User: How does this nanobody sit on its target, the bacterial ribonuclease VapC?

Target: MTWLLDGNVLLALQIDSHIHHDRVHRWFGQLKKDRFATCAITQGTLIRMHMRTAVDTSSVAAWTALEQIIQHPKHEWWGNDLSYLEVPHRHLQGSGQVTDAWLAELARRYGGKLATMDSGLSTLHQDVAKLIPL

Starting nanobody: DVQLVESGGGLVQAGGSLRLSCAASGFTFSDYVMYWGRQAPGKGREWVSGIAPEGDLTAYASSVKGRFTISRDNAKNTLYLQMNNLKPEDTALYYCARESGPYTPMRIGYWGQGTQVTVSS

Backbone model:
């Protein structure tokens, strides 16, 4: 199984003082043989949020955090040409759900899952999105 | 007490080969991602390679890909780095490293003391 990690999950793994660091670290440690993935959107979210919330907000520190994640031997790059026009959208009710829907569709196309800390995302996309337990 | 002890460094001419070893103790070696890193004089630490606990998946820095091969022997609690076609730019103190917890992306919690590799032109 390969898990697409949303950007907030990636951030929590990289920042020791993140309030969800232990939660996500514990979940990730239980995956054993599973792999994890990133895509352009989740990497961009990691970088942007690192530059806003980390102890060192420099771009150098943010790209270093990204390099550490993608260097992991279980990491997969999920590159694609998925247009938003191809994303199932009739059930979306708010602009805040747009990126989540895109990430869920990417996970479906790779035959994987989407790991999140957002209960609304996991509820809306139950086939592929899983809430990381507390 | 986690211990990582590197060996196999030395002086080698450009184009030569070396095999580094890292003896691990104080933890269940087969549960952890292991890494090689290096630090050239006057520079920061640079990631070189990583290997999954099962030994089936590997990753390399672009500067060493195709020349270096990481491997592990879980029965002997030993990590290896085969370095071929060495260049002067590969001159560094080489460290093996363990992630701080199982499957934690690049959260490095432990480093060995290192073994010196010097590549003369």
């Amino acid at each position: 199984m390969t898990w697409l990690l949303d950007g907030n999950v990636l951030l929590a793994l990289q920042i020791d003082s993140h309030i969800h660091h232990d939660r996500v670290h514990r979940w990730f440690g239980q995956l054993k043989k599973d792999r994890f993935a990133t895509c352009a959107i989740t990497q961009g979210t990691l970088i942007r949020m690192h530059m806003r919330t980390a102890v060192d907000t420099s771009s150098v520190a943010a790209w270093t955090a990204l390099e550490q994640i993608i260097q992991h031997p279980k990491h997969e790059w999920w590159g694609n040409d998925l247009s938003y026009l191809e994303v199932p959208h009739r059930h979306l009710q708010g602009s805040g759900q747009v990126t989540d829907a895109w990430l869920a569709e990417l996970a479906r196309r790779y035959g994987g899952k989407l790991a999140t800390m957002d209960s609304g995302l996991s509820t809306l996309h139950q086939d592929v999105a899983k809430l990381i337990p507390l | 007490d986690v211990q990582l002890v590197e060996s196999g460094g030395g002086l080698v001419q450009a184009g030569g080969s070396l095999r580094l070893s890292c003896a691990a103790s104080g933890f269940t070696f087969s549960d952890y991602v292991m890494y090689w890193g290096r630090q050239a004089p006057g520079k920061g630490r640079e990631w070189v390679s990583g290997i999954a606990p099962e030994g089936d998946l590997t990753a390399y820095a672009s500067s060493v890909k195709g020349r270096f091969t990481i491997s592990r022997d879980n029965a002997k609690n030993t990590l290896y780095l085969q370095m071929n076609n060495l260049k002067p730019e590969d001159t560094a103190l080489y460290y093996c490293a363990r992630e701080s917890g199982p499957y934690t992306p690049m959260r490095i919690g432990y480093w060995g003391q290192g073994t010196q590799v010097t590549v003369s032109s």

Reply: The structures are computed, and every effect comes from a prediction of the interface rather than a measurement. Numbering runs sequentially along each chain, not by an antibody scheme.

The binder's Val33 in CDR1, framework Trp47, and Ala52 and Leu57 in CDR2 cover the target from Gln71 to Lys74. CDR3 lies against the target's helical His25, Phe28 and Gly29, while its Arg107 reaches target Gln14 and Asp16.

User: Is the binder going to bind worse with threonine 104 changed to glycine?

Reply: No, it is predicted to bind better, and becomes the incumbent, the design that later mutations build on. In CDR3, Thr104 hydrogen-bonds and packs with target His25, whereas Gly104 only grazes target Phe28, which binder Pro105 stops packing against. Lost contacts don't explain a gain, though glycine may let the loop bend more comfortably.

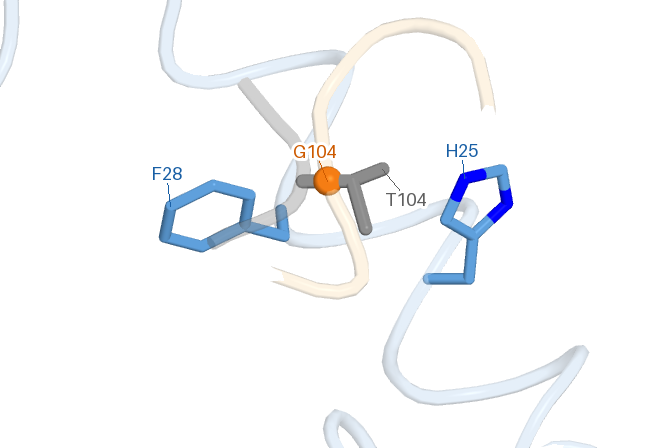
Threonine 104 (gray) to glycine (orange), with target His25 and Phe28 in blue. In every panel, a dashed line is a polar contact in that particular model; the text goes by what most predictions agree on, which may be fewer bonds.

User: True or false: glycine 50 to isoleucine would boost affinity.

Reply: False; predicted affinity drops sharply. Gly50 in CDR2 brushes target Pro73, and the variant has no reliable placement. There may be no room for a branched side chain.

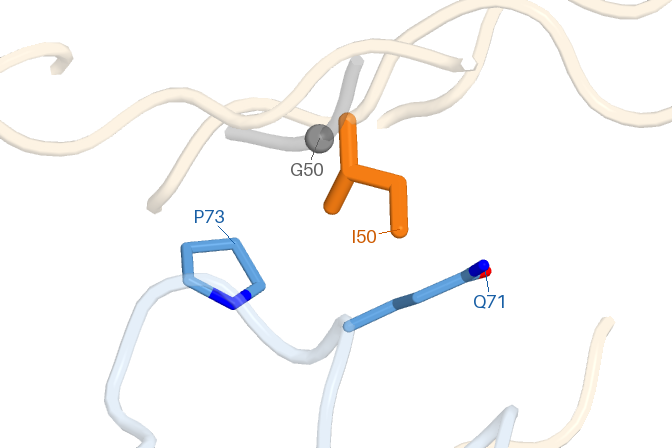
Glycine 50 to isoleucine, near target Gln71 and Pro73.

User: Do leucine 57 to glutamine, proline 102 to asparagine and methionine 106 to arginine push affinity up or down?

Reply: Far down, in the prediction, with no convincing pose. In the incumbent, Leu57 rests on target Arg35 and Lys74, Pro102's backbone bonds to target His25, and Met106 fills the target's hydrophobic patch of Leu13, Phe28, Phe36 and Ile69. Burying a charge there is plausibly costly, but this round doesn't isolate it.

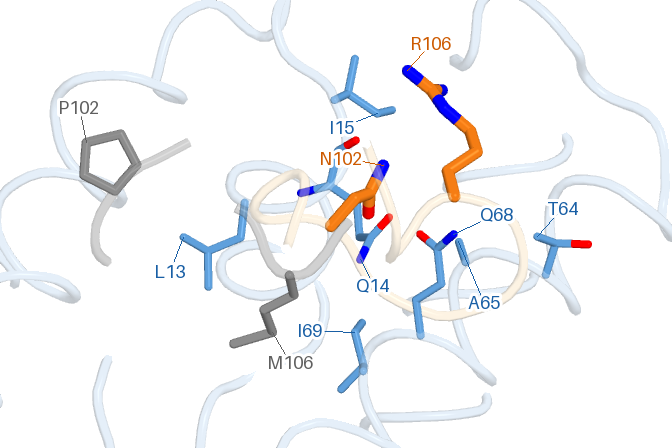
Methionine 106 to arginine and proline 102 to asparagine, overlaid on the earlier pose by target Leu13, Gln14 and Ile69.

User: Would glycine 50 to leucine with isoleucine 108 to tyrosine disrupt binding?

Reply: Yes, modelled binding is badly disrupted. Binder Gly50 and Ile108 only skim target Pro73 and Gln68, respectively, yet the variant finds no dependable pose. Crowding at position 50 would again fit, though the tyrosine may contribute.

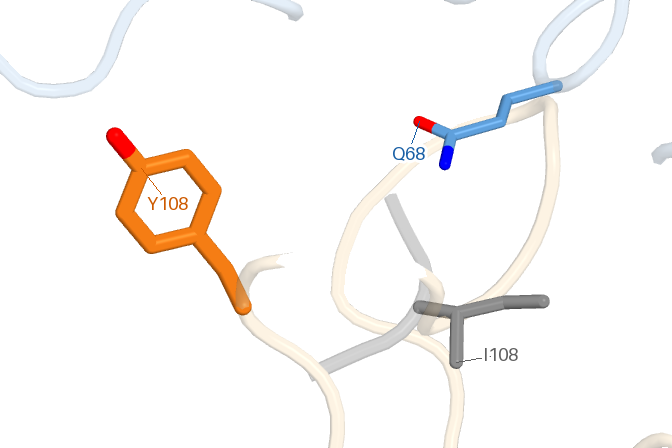
Isoleucine 108 to tyrosine, overlaid on the earlier pose beside target Gln68.

User: Say we change arginine 107 to lysine. Gain, loss, or no real change?

Reply: No real change is predicted, so the incumbent keeps arginine. Lysine preserves the salt bridge to target Asp16 but gives up packing on target Gln14 and Gln68, while binder Pro105 picks up target His25. The positive charge seems to be what counts.

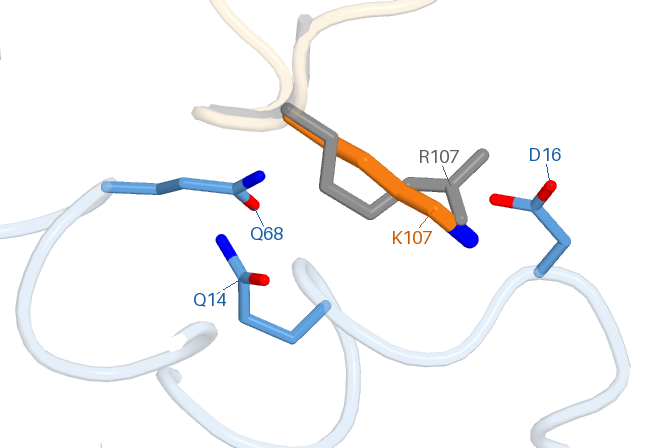
Arginine 107 to lysine, with target Gln14, Asp16 and Gln68.

User: Will valine 33 to isoleucine plus tyrosine 35 to phenylalanine make binding worse?

Reply: Yes, it is expected to be far worse. In CDR1, Val33 nestles against target His72 and Pro73, with Tyr35 at the fringe. The variant cannot be placed confidently; the added bulk, the missing hydroxyl or both could be responsible.

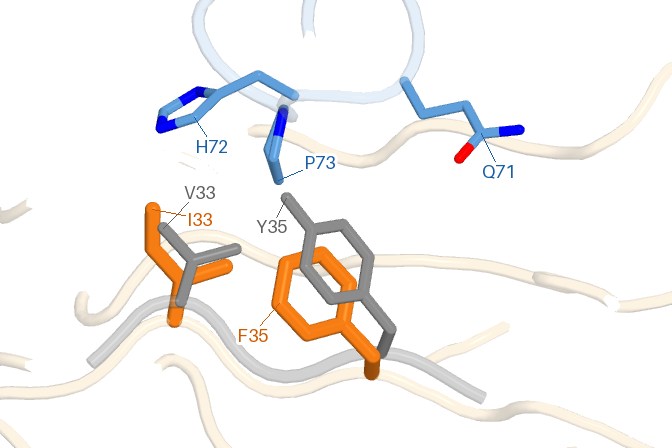
Valine 33 to isoleucine and tyrosine 35 to phenylalanine, by target Gln71, His72 and Pro73.

User: True or false: glutamate 54 to aspartate with leucine 57 to alanine would raise affinity.

Reply: True, computed affinity rises, and both join the incumbent. The salt bridge from binder position 54 moves from target Lys74 to Lys33, and binder Asp56 takes up Lys74. Ala57 sits on target Pro73 and Lys74, leaving Arg35. Together, the shorter side chains may help CDR2 pair its acids with both lysines.

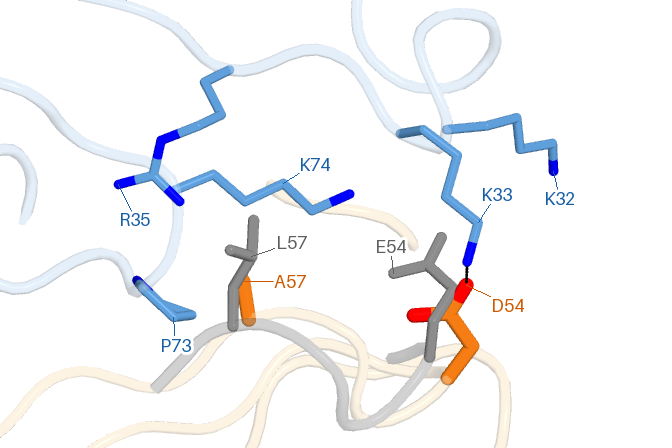
Leucine 57 to alanine and glutamate 54 to aspartate, with target Lys33, Arg35, Pro73 and Lys74.

User: What is your view of tyrosine 35 to phenylalanine, aspartate 54 to asparagine and proline 102 to glutamine: affinity up or down?

Reply: Down, by prediction. Phe35 loses tyrosine's packing on target Pro73, neutral Asn54 loses the bridge to target Lys33, and Gln102 lets go of target His25. Other CDR3 contacts shift too, so no single mutation can be blamed.

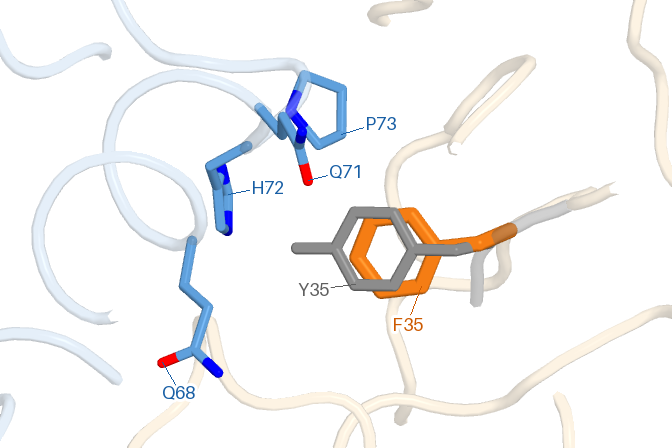
Tyrosine 35 to phenylalanine, near target Gln71, His72 and Pro73.

User: Would tyrosine 103 to serine disrupt binding?

Reply: No, predicted binding looks undisturbed, and the incumbent stands. Either residue lies against target Gly29, suggesting that the aromatic ring adds little.

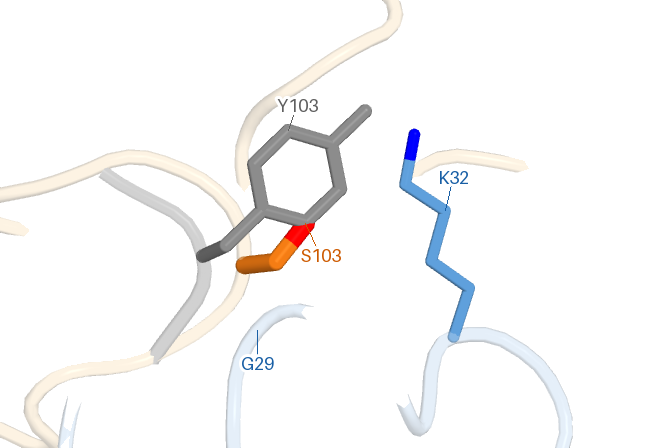
Tyrosine 103 to serine, beside target Gly29 and Lys32.

User: Suppose we combine tyrosine 35 to phenylalanine, aspartate 56 to proline and isoleucine 108 to valine. Gain, loss, or neither?

Reply: A large predicted loss. Pro56 cannot replace Asp56's salt bridges to target Lys33 and Lys74, Phe35 loosens from target Pro73, and Val108 makes no lasting contact. Binder Val33 and Ala57 also lose packing. The missing charge and a constrained CDR2 backbone are plausible contributors.

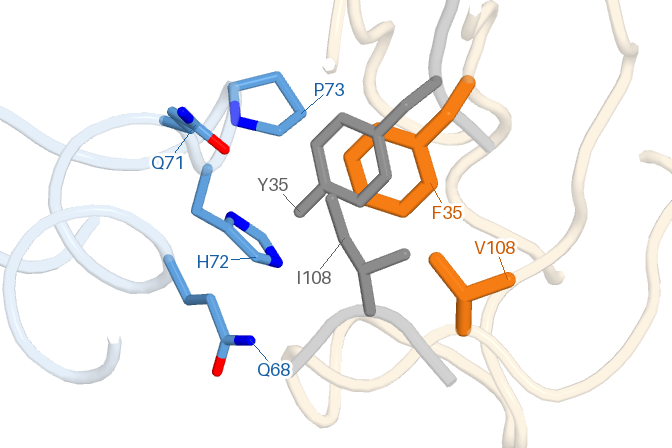
Tyrosine 35 to phenylalanine and isoleucine 108 to valine, with target Gln68 and Pro73.

User: Is the isoleucine 108 to proline variant going to bind worse?

Reply: Yes, worse, as modelled. Ile108's faint touch on target Gln68 disappears, and neighbouring Arg107 stops packing against target Gln14. Proline may distort this end of CDR3.

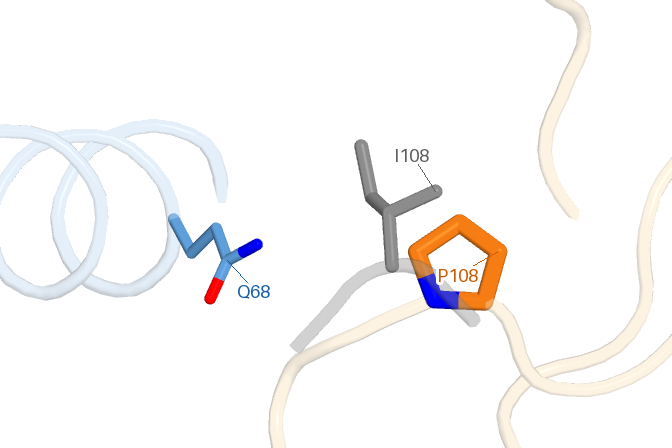
Isoleucine 108 to proline, near target Gln68.

User: True or false: threonine 58 to tyrosine with tyrosine 103 to methionine would improve affinity.

Reply: False; computed affinity falls steeply. Binder position 58 still grazes target Pro73, and 103 still meets target Gly29, so their own contacts don't explain it. The effect may be indirect: binder Asp56 loses its bridge to target Lys74, and binder Met106 its backbone bond to target Gln14.

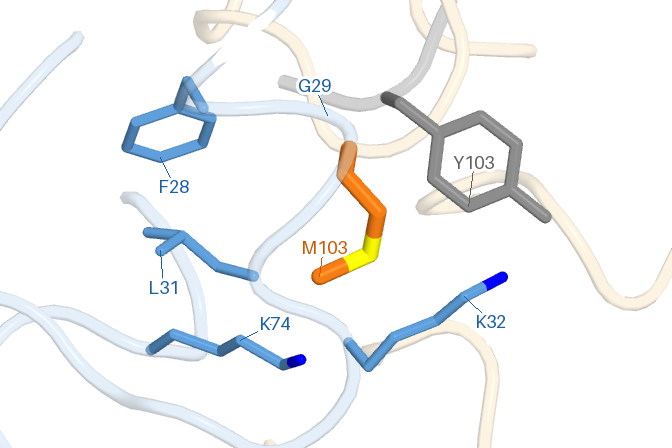
Tyrosine 103 to methionine, with target Phe28, Gly29 and Lys32.

User: Which way does affinity go with isoleucine 51 to glutamate, tyrosine 103 to proline and arginine 107 to leucine?

Reply: Sharply down, the prediction says, and no trustworthy pose emerges. Leucine cannot reproduce Arg107's salt bridge to target Asp16 or its hydrogen bond to target Gln14. Ile51 hardly reaches target Pro73, so glutamate might instead unsettle the nanobody's fold, while proline could strain the loop over target Gly29.

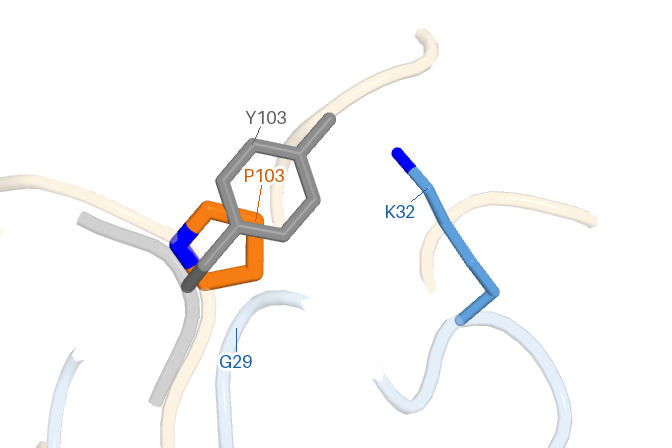
Tyrosine 103 to proline, overlaid on the earlier pose by target Gly29 and Lys32.

User: Would tyrosine 35 to asparagine, glutamate 99 to histidine and methionine 106 to leucine disrupt binding?

Reply: No, they enhance predicted binding, and all three enter the incumbent. Asn35 gives up target Pro73, and His99, like the glutamate, only brushes target His72. Leu106 lies on target His25, away from the hydrophobic patch that methionine filled, and binder Pro105 now occupies that patch. This rearranged CDR3 may fit better, but the credit belongs to the set.

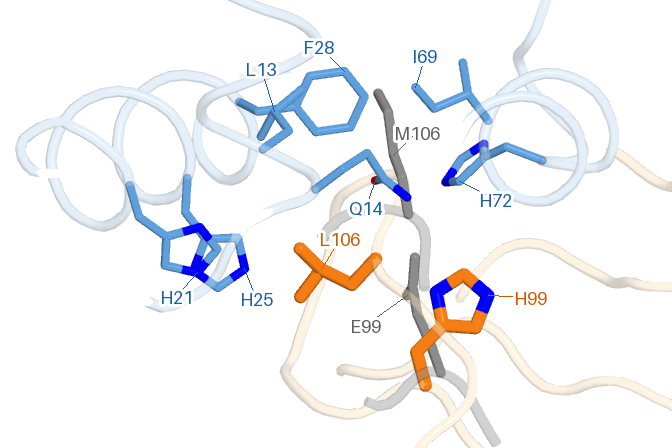
Methionine 106 to leucine and glutamate 99 to histidine, with target Leu13, His25, Phe28, Ile69 and His72.

User: Say we introduce alanine 52 to isoleucine and glycine 101 to alanine. Gain, loss, or no real change?

Reply: A heavy loss is predicted. Ile52 adds target Pro73 to alanine's contact with Lys74, and position 101 still just skims target His25. However, binder Val33 comes off target His72 and Pro73, and binder Asp56 loses its salt bridge. Extra bulk may wedge these neighbours away.

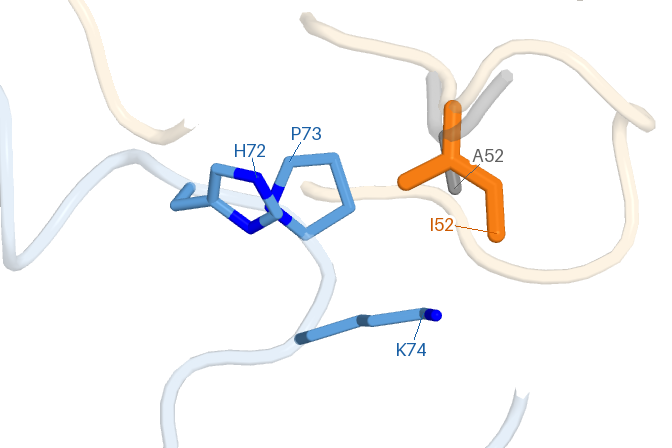
Alanine 52 to isoleucine, by target His72, Pro73 and Lys74.

User: Will binding be worse with threonine 58 to serine, tyrosine 103 to asparagine and glycine 104 to tyrosine?

Reply: Yes, it is computed to be worse. Ser58 remains marginal to target Pro73. Asn103 keeps the backbone bond to target His25 but loses packing on Gly29 and Lys32. Tyr104 reaches target Asp16 and His21 and forfeits glycine's backbone bond to target His72. Like the threonine comparison, this fits a preference for glycine, without isolating it.

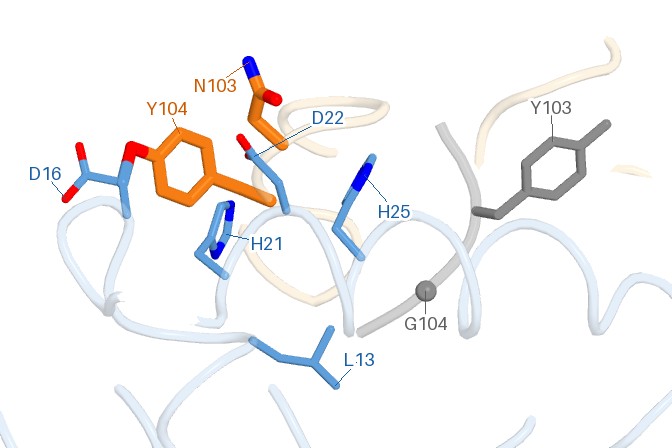
Tyrosine 103 to asparagine and glycine 104 to tyrosine, with the old binder overlaid on the new pose near target Asp16, His21 and His25.

User: True or false: isoleucine 51 to proline with proline 105 to alanine would boost affinity.

Reply: False; expected affinity plunges, with no credible pose. Alanine probably underfills the hydrophobic patch that Pro105 covers. Ile51 scarcely meets target Pro73, but proline there could deform the backbone supporting CDR2.

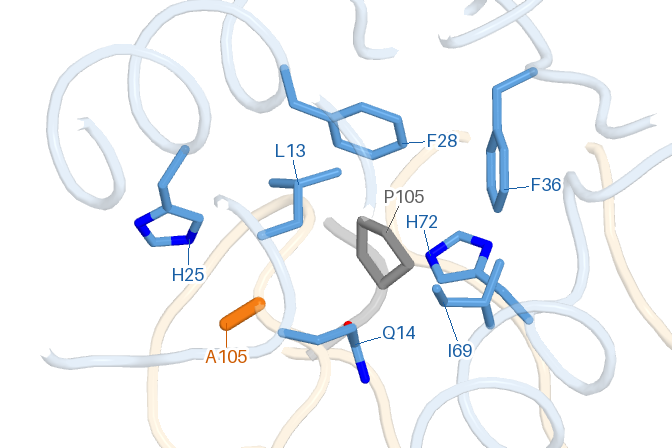
Proline 105 to alanine, overlaid on the earlier pose among target Leu13, Phe28, Phe36, Ile69 and His72.

User: Which design comes out best, and what does this target want?

Reply: The best carries Asn35, Asp54, Ala57, His99, Gly104 and Leu106. It is predicted to bind far better than the start, with moderate confidence in its interface.

Its sequence: DVQLVESGGGLVQAGGSLRLSCAASGFTFSDYVMNWGRQAPGKGREWVSGIAPDGDATAYASSVKGRFTISRDNAKNTLYLQMNNLKPEDTALYYCARHSGPYGPLRIGYWGQGTQVTVSS

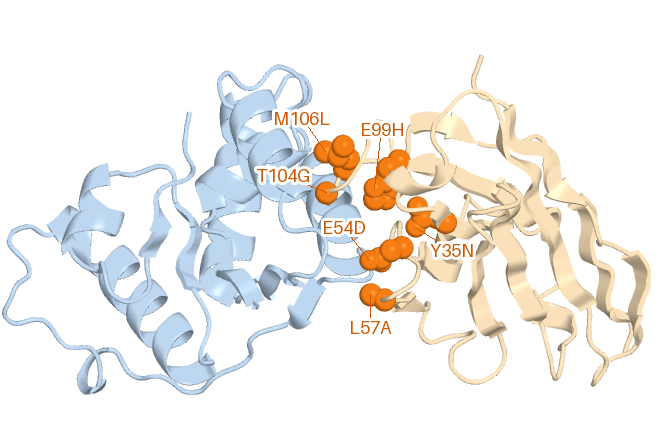
The whole complex, with the target pale blue, the binder pale orange and side chains that differ from the start as orange spheres.

The predictions favor a nonpolar side chain, here Pro105, on the target's Leu13, Phe28, Phe36 and Ile69. Around it, they favor glycine at binder position 104, CDR3 backbone bonds to target His25 and His72, and arginine or lysine at 107 facing target Asp16. Along the target's Gln71 to Lys74, they favor compact Val33, Ala52 and Ala57 beside the binder's Trp47, with acidic Asp56 pairing with the lysine. Binder position 103 tolerates serine, at least before CDR3 rearranges.

They disfavor bulk at binder position 50 and proline at 108. Judging only from combined mutations, they also argue against larger residues at 33 and 52, proline at 51 or 56, and a charge aimed into the hydrophobic patch.